Engineer: The target is a Panacea domain-containing protein from the Terrabacteria group, possibly just one domain of it: MHSVLNVARYVVEHCPDLTAMKLEKLVYYCQSWALVWDGKPLFKEDFEAWANGPVCPALYKTHIHQFSISNDFLKDYQGDFDEDELETMNAVIKFYGNKNAIYLSELTHKERPWKETRGDLPLGSRSNKVIPELLMQDYYGGL

The starting binder is an antibody Fv, numbered sequentially along each chain: VH: DVQLQESGPSLVKPSQTLSLTCSVTGDSIISFLGSWIRKFPGNRLEYMGYVDFFENTSYNPSLKSRISITRDTSKNQYYLDLNSVTTEDTATYYCANKSMRYWGQGTLVTVSA VL: DIVLTQSPATLSVTPGNSVSLSCRASQSIGDNLHWYQQKSHESPRLLIKYADTLESGIPSRFRGRGRGTRFRLSINSVETEDFGMYFCQQRRSGPATFGGGTKLEIK

Predicted starting complex, target first:
Amino acid sequence: MHSVLNVARYVVEHCPDLTAMKLEKLVYYCQSWALVWDGKPLFKEDFEAWANGPVCPALYKTHIHQFSISNDFLKDYQGDFDEDELETMNAVIKFYGNKNAIYLSELTHKERPWKETRGDLPLGSRSNKVIPELLMQDYYGGL
Amino acid sequence: DVQLQESGPSLVKPSQTLSLTCSVTGDSIISFLGSWIRKFPGNRLEYMGYVDFFENTSYNPSLKSRISITRDTSKNQYYLDLNSVTTEDTATYYCANKSMRYWGQGTLVTVSA
Amino acid sequence: DIVLTQSPATLSVTPGNSVSLSCRASQSIGDNLHWYQQKSHESPRLLIKYADTLESGIPSRFRGRGRGTRFRLSINSVETEDFGMYFCQQRRSGPATFGGGTKLEIK
């Protein structure tokens, strides 16, 4: 089992010109598709249904007050990933990595895991509710 | 839940292309990563490759450039093409998802003159 | 390619007794070792994923252990439906590979 910081470092290494918001969304999709394709999460840290989409607080703490993510961000957090995990993360980066942070945020707002975790909360309101892994796996597995 | 079924010819001549279809039924659409595995006479299993939901592919290097795996989302199907077959390609062919929790029933393909 | 060596090739057991099957990897694969059962004229069935995690719907008499290069599948109190072939598989390093299998047969 890896840390969310190992996955975030992998995304930084393979996706140029990241904002902190885009990094959070790409790491979210890495975890989601690992649940679907590999039958296990990449890391144990949770995502919460924040106003601008899913955010992992453990990752958020490392980039708080930053807008842009430098190429050396989390450089000491290299992961020792299995081939099946690398295949999953590479597919996520290839598909989602060309989309900007606003596009990805809006996409997560349309998807059940964020949307159902928010419930009746007004758009833009604060929330720290945890997005269940089973909901992520069920939704993305049924696309 | 999810069911997979292989279909295609049971007999193929050497040097031809072996073409198989995997049909996915049950729930209408899943984020399927379609893998192909074959079992040779003598119980040896070989992983062949996959195509994922985003249409990326990955192939076993032992199959070199002979293999192609594709999908058709509108039909809930994915396909195996294996070019230039020999009698050594005689095997039971299975489709499965990436974690190999779901398997098709398998189809025996014999390569013979 | 990573070679998985299963032993014994054949294991004869009386129902009700317990057995243990071995899978050895040619190099470390961490915990990326999966166990499948295949009965005659059936498809493989996933039993254990990632060395020790029981797949949903698999009876608790099946147990996986191991890490690195040495792995075991245990079956407590073998039942008649357990007879068949057992394969290990790794997906740590490409290409994915399978062991040669252990045949579990009635004594």

What does the site look like?

Analyst: It is mostly helical. Target Trp33, Trp37, Ala91, Phe95 and Tyr96 form a hydrophobic patch around heavy-chain Phe54. Beside it lies an acidic surface, where target Asp38 and Glu87 pair with heavy-chain Lys98, and target Asp80, Asp82 and Asp84 meet light-chain arginines. All structures and outcomes here are model predictions, not experimental measurements.

Engineer: The starting design is our first reference. What happens with light-chain glutamate in place of Tyr50 and tyrosine in place of Arg91?

Analyst: Predicted affinity decreases sharply. Light-chain Tyr50 normally rests against target Lys40 and hydrogen-bonds to target Asp84, which also forms a salt bridge with light-chain Arg91. The variant has no reliable pose, but removing a positive charge and adding a negative one near Asp84 is a plausible cause.

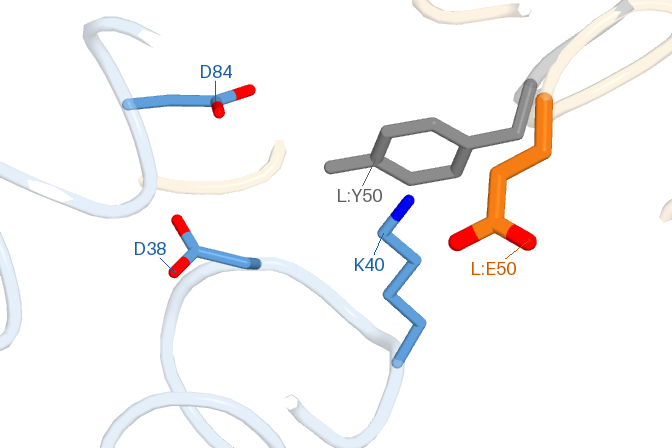
Light-chain glutamate in place of Tyr50, overlaid on the reference pose, with the old side chain gray, the new one orange and target Asp38, Lys40 and Asp84 blue. Dashes in these pictures mark polar contacts in a single prediction; the description keeps to bonds found in a majority of the models.

Engineer: How about heavy-chain tyrosine in place of Phe54 and isoleucine in place of Asn56, with light-chain tryptophan in place of Tyr50?

Analyst: That is a far poorer predicted binder, and its placement is uncertain. Tyrosine brings a hydroxyl to the hydrophobic patch, isoleucine cannot keep asparagine's hydrogen bond to target Lys94, and tryptophan adds bulk by target Lys40. Any of these could contribute.

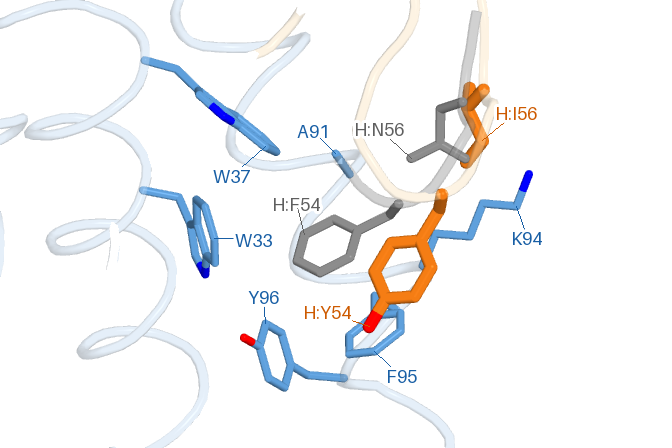
Heavy-chain tyrosine in place of Phe54 and isoleucine in place of Asn56, overlaid on the reference pose near target Trp33, Trp37, Lys94 and Phe95.

Engineer: And heavy-chain threonine in place of Ser31, with glycine in place of Ser58?

Analyst: The modelled interface deteriorates badly. In CDR-H1, Ser31 fits against target Trp33 and Gly141 and hydrogen-bonds with Trp37 and Tyr140, whereas heavy-chain Ser58 only grazes target Glu87. Threonine's extra methyl may crowd a tight spot, though there is no dependable pose to show it.

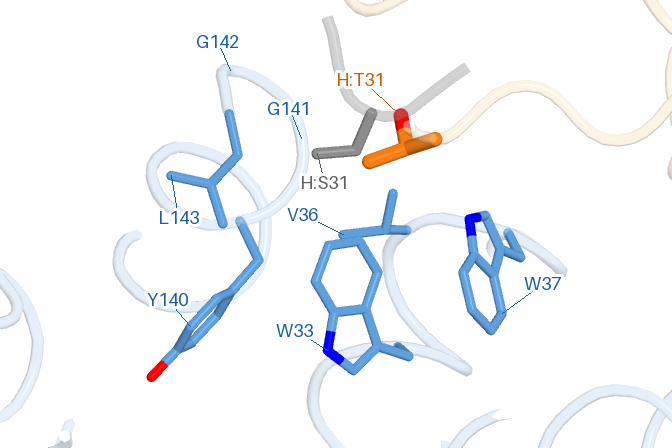
Heavy-chain threonine in place of Ser31, beside target Trp33, Trp37, Tyr140 and Gly141.

Engineer: What does heavy-chain tryptophan in place of Gly34 do?

Analyst: Predicted affinity decreases. Neither residue makes steady contact with the target, so the effect is probably indirect. The light chain gains backbone hydrogen bonds to target Glu83, but heavy-chain Ser99 loses its backbone bond with target Trp37, and light-chain Asn32 stops packing against target Asp82.

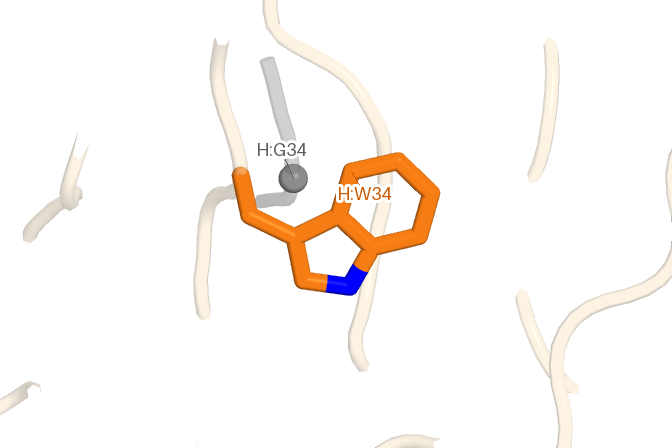
Heavy-chain tryptophan in place of Gly34, with no target residue near enough to draw.

Engineer: This round has heavy-chain threonine in place of Tyr50 and alanine in place of Ser58, plus light-chain asparagine in place of Ser93. The result?

Analyst: A much poorer predicted binder. Heavy-chain Tyr50 lies against target Glu87, while the two serines merely skim target Glu87 and Glu83. Losing the ring is the likeliest cost, but the mutations are not separated and the variant cannot be placed with confidence.

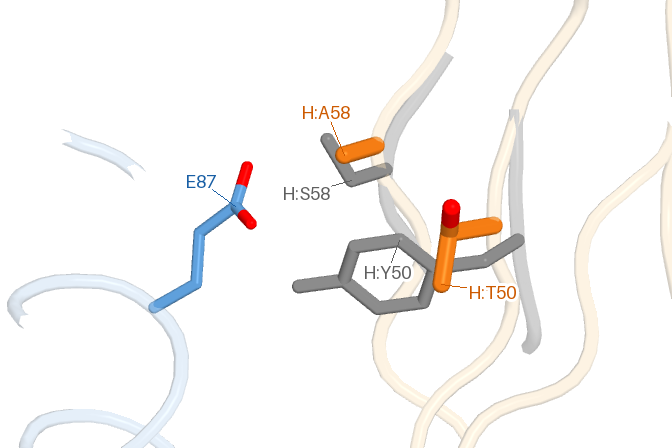
Heavy-chain threonine in place of Tyr50 and alanine in place of Ser58, overlaid on the reference pose by target Glu87.

Engineer: What about heavy-chain lysine in place of Phe54 and arginine in place of Lys98?

Analyst: Predicted affinity decreases steeply, and no convincing pose emerges. Lysine would put a charge in the hydrophobic patch. Arginine keeps the charge of Lys98 in CDR-H3, but its broad tip may not reproduce the bonds to target Asp38, Asp84, Glu87 and Thr88.

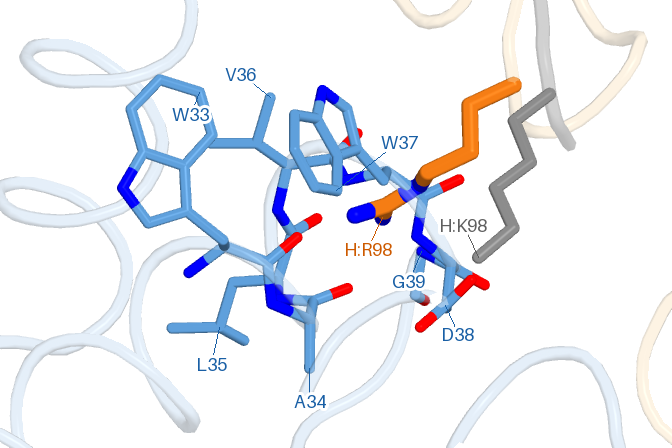
Heavy-chain arginine in place of Lys98, overlaid on the reference pose near target Trp37, Asp38 and Gly39.

Engineer: Still from the starting design, what of heavy-chain threonine in place of both Asp52 and Ser99, with light-chain arginine in place of Gly30?

Analyst: The modelled interface improves, and this becomes the reference. Where glycine made no steady contact, light-chain Arg30 forms a salt bridge with target Asp80 and hydrogen-bonds to its backbone. The threonines keep the packing against target Trp37 and Asp38, although heavy-chain positions 99 and 56 lose hydrogen bonds to target Trp37 and Lys94. A more positive binder probably suits this acidic site, but no single mutation can take the credit.

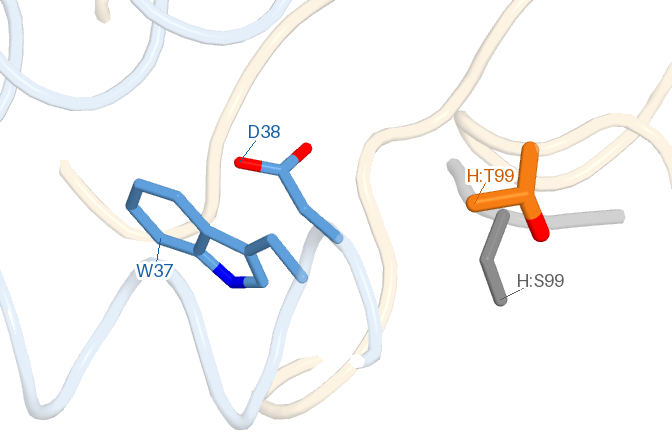
Heavy-chain threonine in place of Ser99, beside target Trp37 and Asp38.

Engineer: How does light-chain phenylalanine in place of Gly94 fare?

Analyst: It is a poorer predicted binder. The new CDR-L3 ring presses against target Glu83, which glycine hardly reached, and heavy-chain Lys98 gains a salt bridge to target Glu87. However, heavy-chain Thr52 loses target Trp37. These contacts do not clearly explain the decline.

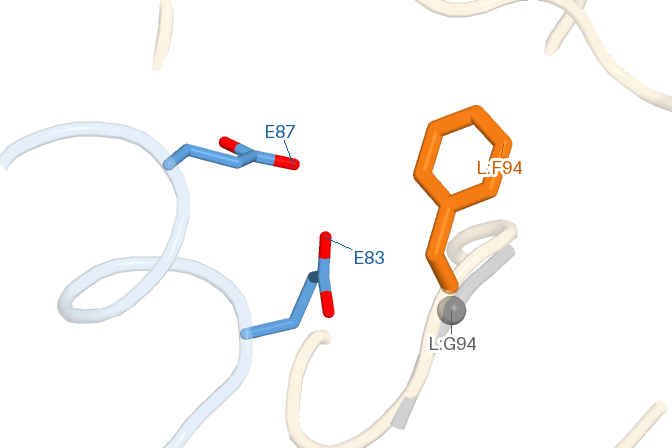
Light-chain phenylalanine in place of Gly94, near target Glu83 and Glu87.

Engineer: And heavy-chain threonine in place of Ile30, with aspartate in place of Asn56?

Analyst: Predicted affinity increases, so both are carried forward. Thr30 retains isoleucine's contacts with target Trp33, Trp37 and Leu143, adding packing against Gly141 and a hydrogen bond to the Leu143 backbone. Heavy-chain Asp56 stays against target Ala91 and forms a salt bridge with Lys94. Each seems to supply a polar partner without sacrificing packing, though their shares are unknown.

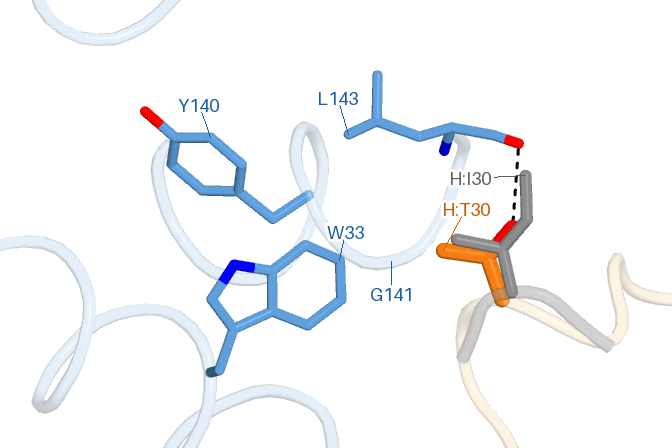
Heavy-chain threonine in place of Ile30, among target Trp33, Tyr140, Gly141 and Leu143.

Engineer: What comes of light-chain tyrosine in place of Asn32?

Analyst: The modelled interface deteriorates severely. Tyrosine still touches target Asp82 but lacks asparagine's hydrogen bond to it. Light-chain Arg92 also loses its packing there, as does heavy-chain Lys98 at target Trp37. The small amide apparently fits this polar cluster better than a ring.

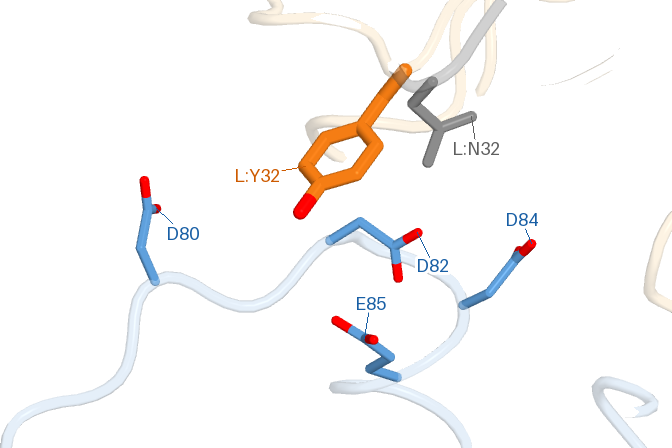
Light-chain tyrosine in place of Asn32, near target Asp80, Asp82 and Asp84.

Engineer: What about heavy-chain threonine in place of Ser31, now with leucine in place of Phe54?

Analyst: Predicted affinity decreases. Leucine reaches target Trp33, Trp37 and Phe95 but misses Ala91 and Tyr96, suggesting that it underfills the patch. Heavy-chain Thr31 keeps serine's hydrogen bond to target Gly141 and packs there, while its neighbor Thr30 loses packing against target Trp33 and Gly141.

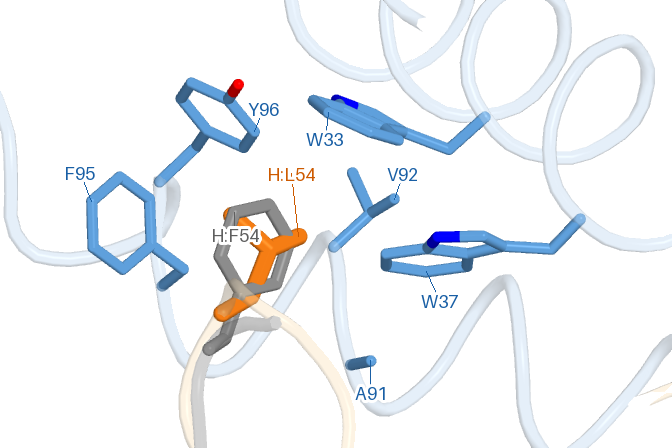
Heavy-chain leucine in place of Phe54, facing target Trp33, Trp37, Ala91, Phe95 and Tyr96.

Engineer: Take heavy-chain histidine in place of Ser31 and methionine in place of Asp56, with light-chain asparagine in place of Tyr50. What follows?

Analyst: The variant is a far poorer predicted binder. Histidine touches target Gly141 without serine's hydrogen bond, methionine reduces the salt bridge with target Lys94 to simple packing, and asparagine scarcely reaches target Lys40. Each gives something up, so the cost may be shared.

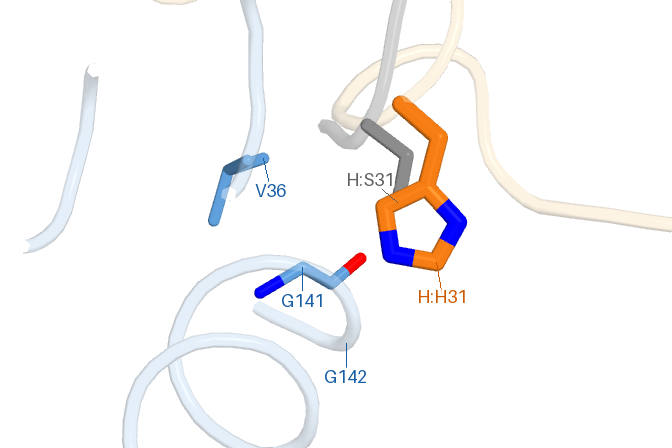
Heavy-chain histidine in place of Ser31, beside target Val36, Gly141 and Gly142.

Engineer: What does heavy-chain phenylalanine in place of Leu33 do?

Analyst: It gives a better predicted binder and the new reference. The ring keeps leucine's contact with target Trp37 and extends to Glu87, while light-chain Arg91 gains a backbone hydrogen bond with target Asp84. A larger, flat side chain probably fills this space more fully.

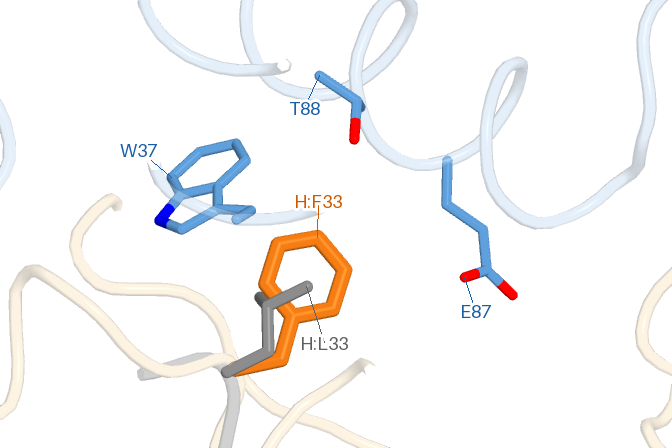
Heavy-chain phenylalanine in place of Leu33, near target Trp37, Glu87 and Thr88.

Engineer: And heavy-chain tryptophan in place of Phe33, with light-chain aspartate in place of Gly94?

Analyst: The modelled interface deteriorates. Tryptophan additionally reaches target Ala91, but heavy-chain Thr52, Asp56 and Lys98 lose packing against target Trp37, Ala91 and Asp38, respectively. The new aspartate makes no steady contact, where glycine brushed target Glu83. Crowding, charge repulsion or both could be responsible.

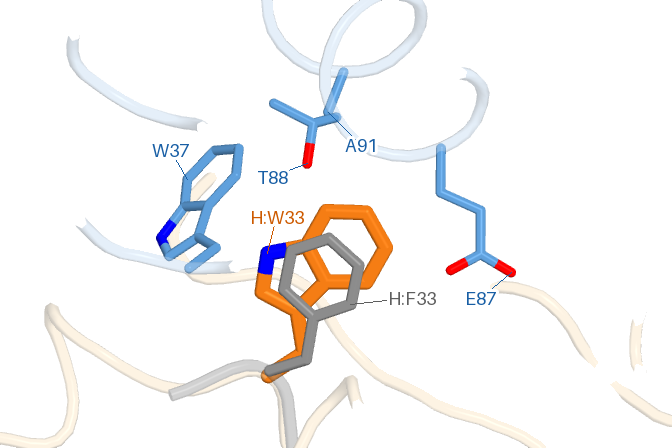
Heavy-chain tryptophan in place of Phe33, near target Trp37, Glu87 and Ala91.

Engineer: This round puts heavy-chain lysine in place of Phe54, with light-chain isoleucine in place of Ser93 and tyrosine in place of Gly94. How does it compare?

Analyst: Predicted affinity decreases greatly. The pose shifts, and none of the new residues holds a steady target contact. The replaced light-chain residues only grazed target Glu83, so I suspect mainly the loss of phenylalanine from the hydrophobic patch.

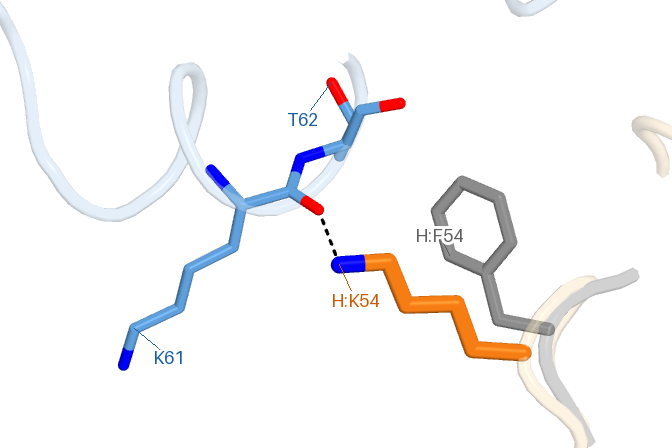
Heavy-chain lysine in place of Phe54, with the reference binder overlaid on the new pose and target Lys61 and Thr62 drawn.

Engineer: What about heavy-chain leucine in place of Phe32, with glycine in place of both Glu55 and Ser58?

Analyst: Predicted affinity increases, and all three enter the reference. Phe32 only brushed target Trp37, and the other old and new residues make no steady target contact, so the contacts do not explain the gain. Glycine at heavy-chain 58 is acceptable here, which hints that Thr31 was the trouble in their earlier pairing.

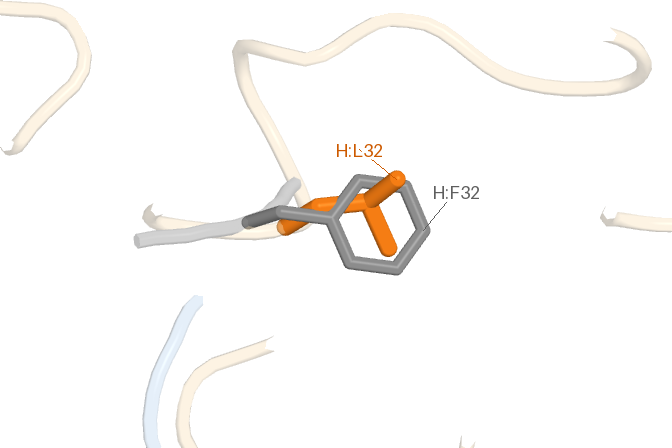
Heavy-chain leucine in place of Phe32, with no target residue near enough to draw.

Engineer: And heavy-chain glutamine in place of Ser31?

Analyst: The modelled interface deteriorates sharply. Serine sat against target Gly141, whereas glutamine touches Leu143 and makes a backbone hydrogen bond to Trp37. Heavy-chain Phe33 and Phe53 gain contacts, but Phe54 loses target Trp33, Thr52 loses target Trp37, and Thr30 loses its hydrogen bond to target Leu143. The longer side chain seems to unsettle its neighbors.

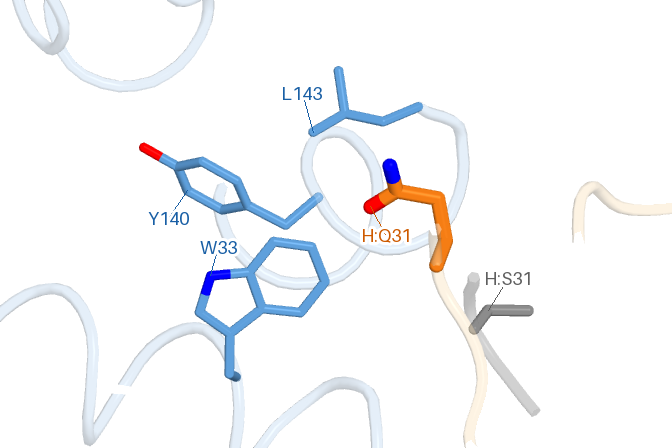
Heavy-chain glutamine in place of Ser31, with the reference binder overlaid on the new pose near target Trp33, Tyr140 and Leu143.

Engineer: Which design is best overall?

Analyst: The reference that round started from, a far better predicted binder than the starting design: VH: DVQLQESGPSLVKPSQTLSLTCSVTGDSITSLFGSWIRKFPGNRLEYMGYVTFFGDTGYNPSLKSRISITRDTSKNQYYLDLNSVTTEDTATYYCANKTMRYWGQGTLVTVSA VL: DIVLTQSPATLSVTPGNSVSLSCRASQSIRDNLHWYQQKSHESPRLLIKYADTLESGIPSRFRGRGRGTRFRLSINSVETEDFGMYFCQQRRSGPATFGGGTKLEIK

Its interface is confidently modelled. It carries heavy-chain Thr30, Leu32, Phe33, Thr52, Gly55, Asp56, Gly58 and Thr99, plus light-chain Arg30.

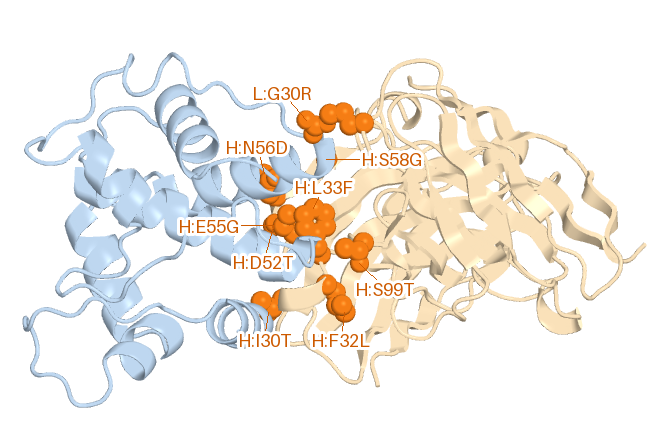
The whole final complex, with the target pale blue, the binder pale orange and side chains that differ from the start as orange spheres.

Engineer: So what does this target want from a binder?

Analyst: On the hydrophobic side, the predictions favor phenylalanine at heavy-chain 54, filling the patch around target Trp33 and Trp37, and another at heavy-chain 33. They favor small hydroxyl-bearing residues near target Gly141, namely heavy-chain Thr30 and Ser31.

On the acidic side, they favor well-placed positive charges: heavy-chain Lys98 at target Asp38, and light-chain Arg30, Arg91 and Arg92 along target Asp80, Asp82 and Asp84. Light-chain Asn32 adds hydrogen bonds, Tyr50 of each chain adds packing, and heavy-chain Asp56 complements target Lys94. Several of these preferences rest on contacts or grouped mutations alone.

The predictions argue against lysine at heavy-chain 54, and against extra bulk at heavy-chain 31 and 34 or light-chain 32 and 94. Larger side chains often gain a contact here while their neighbors lose others.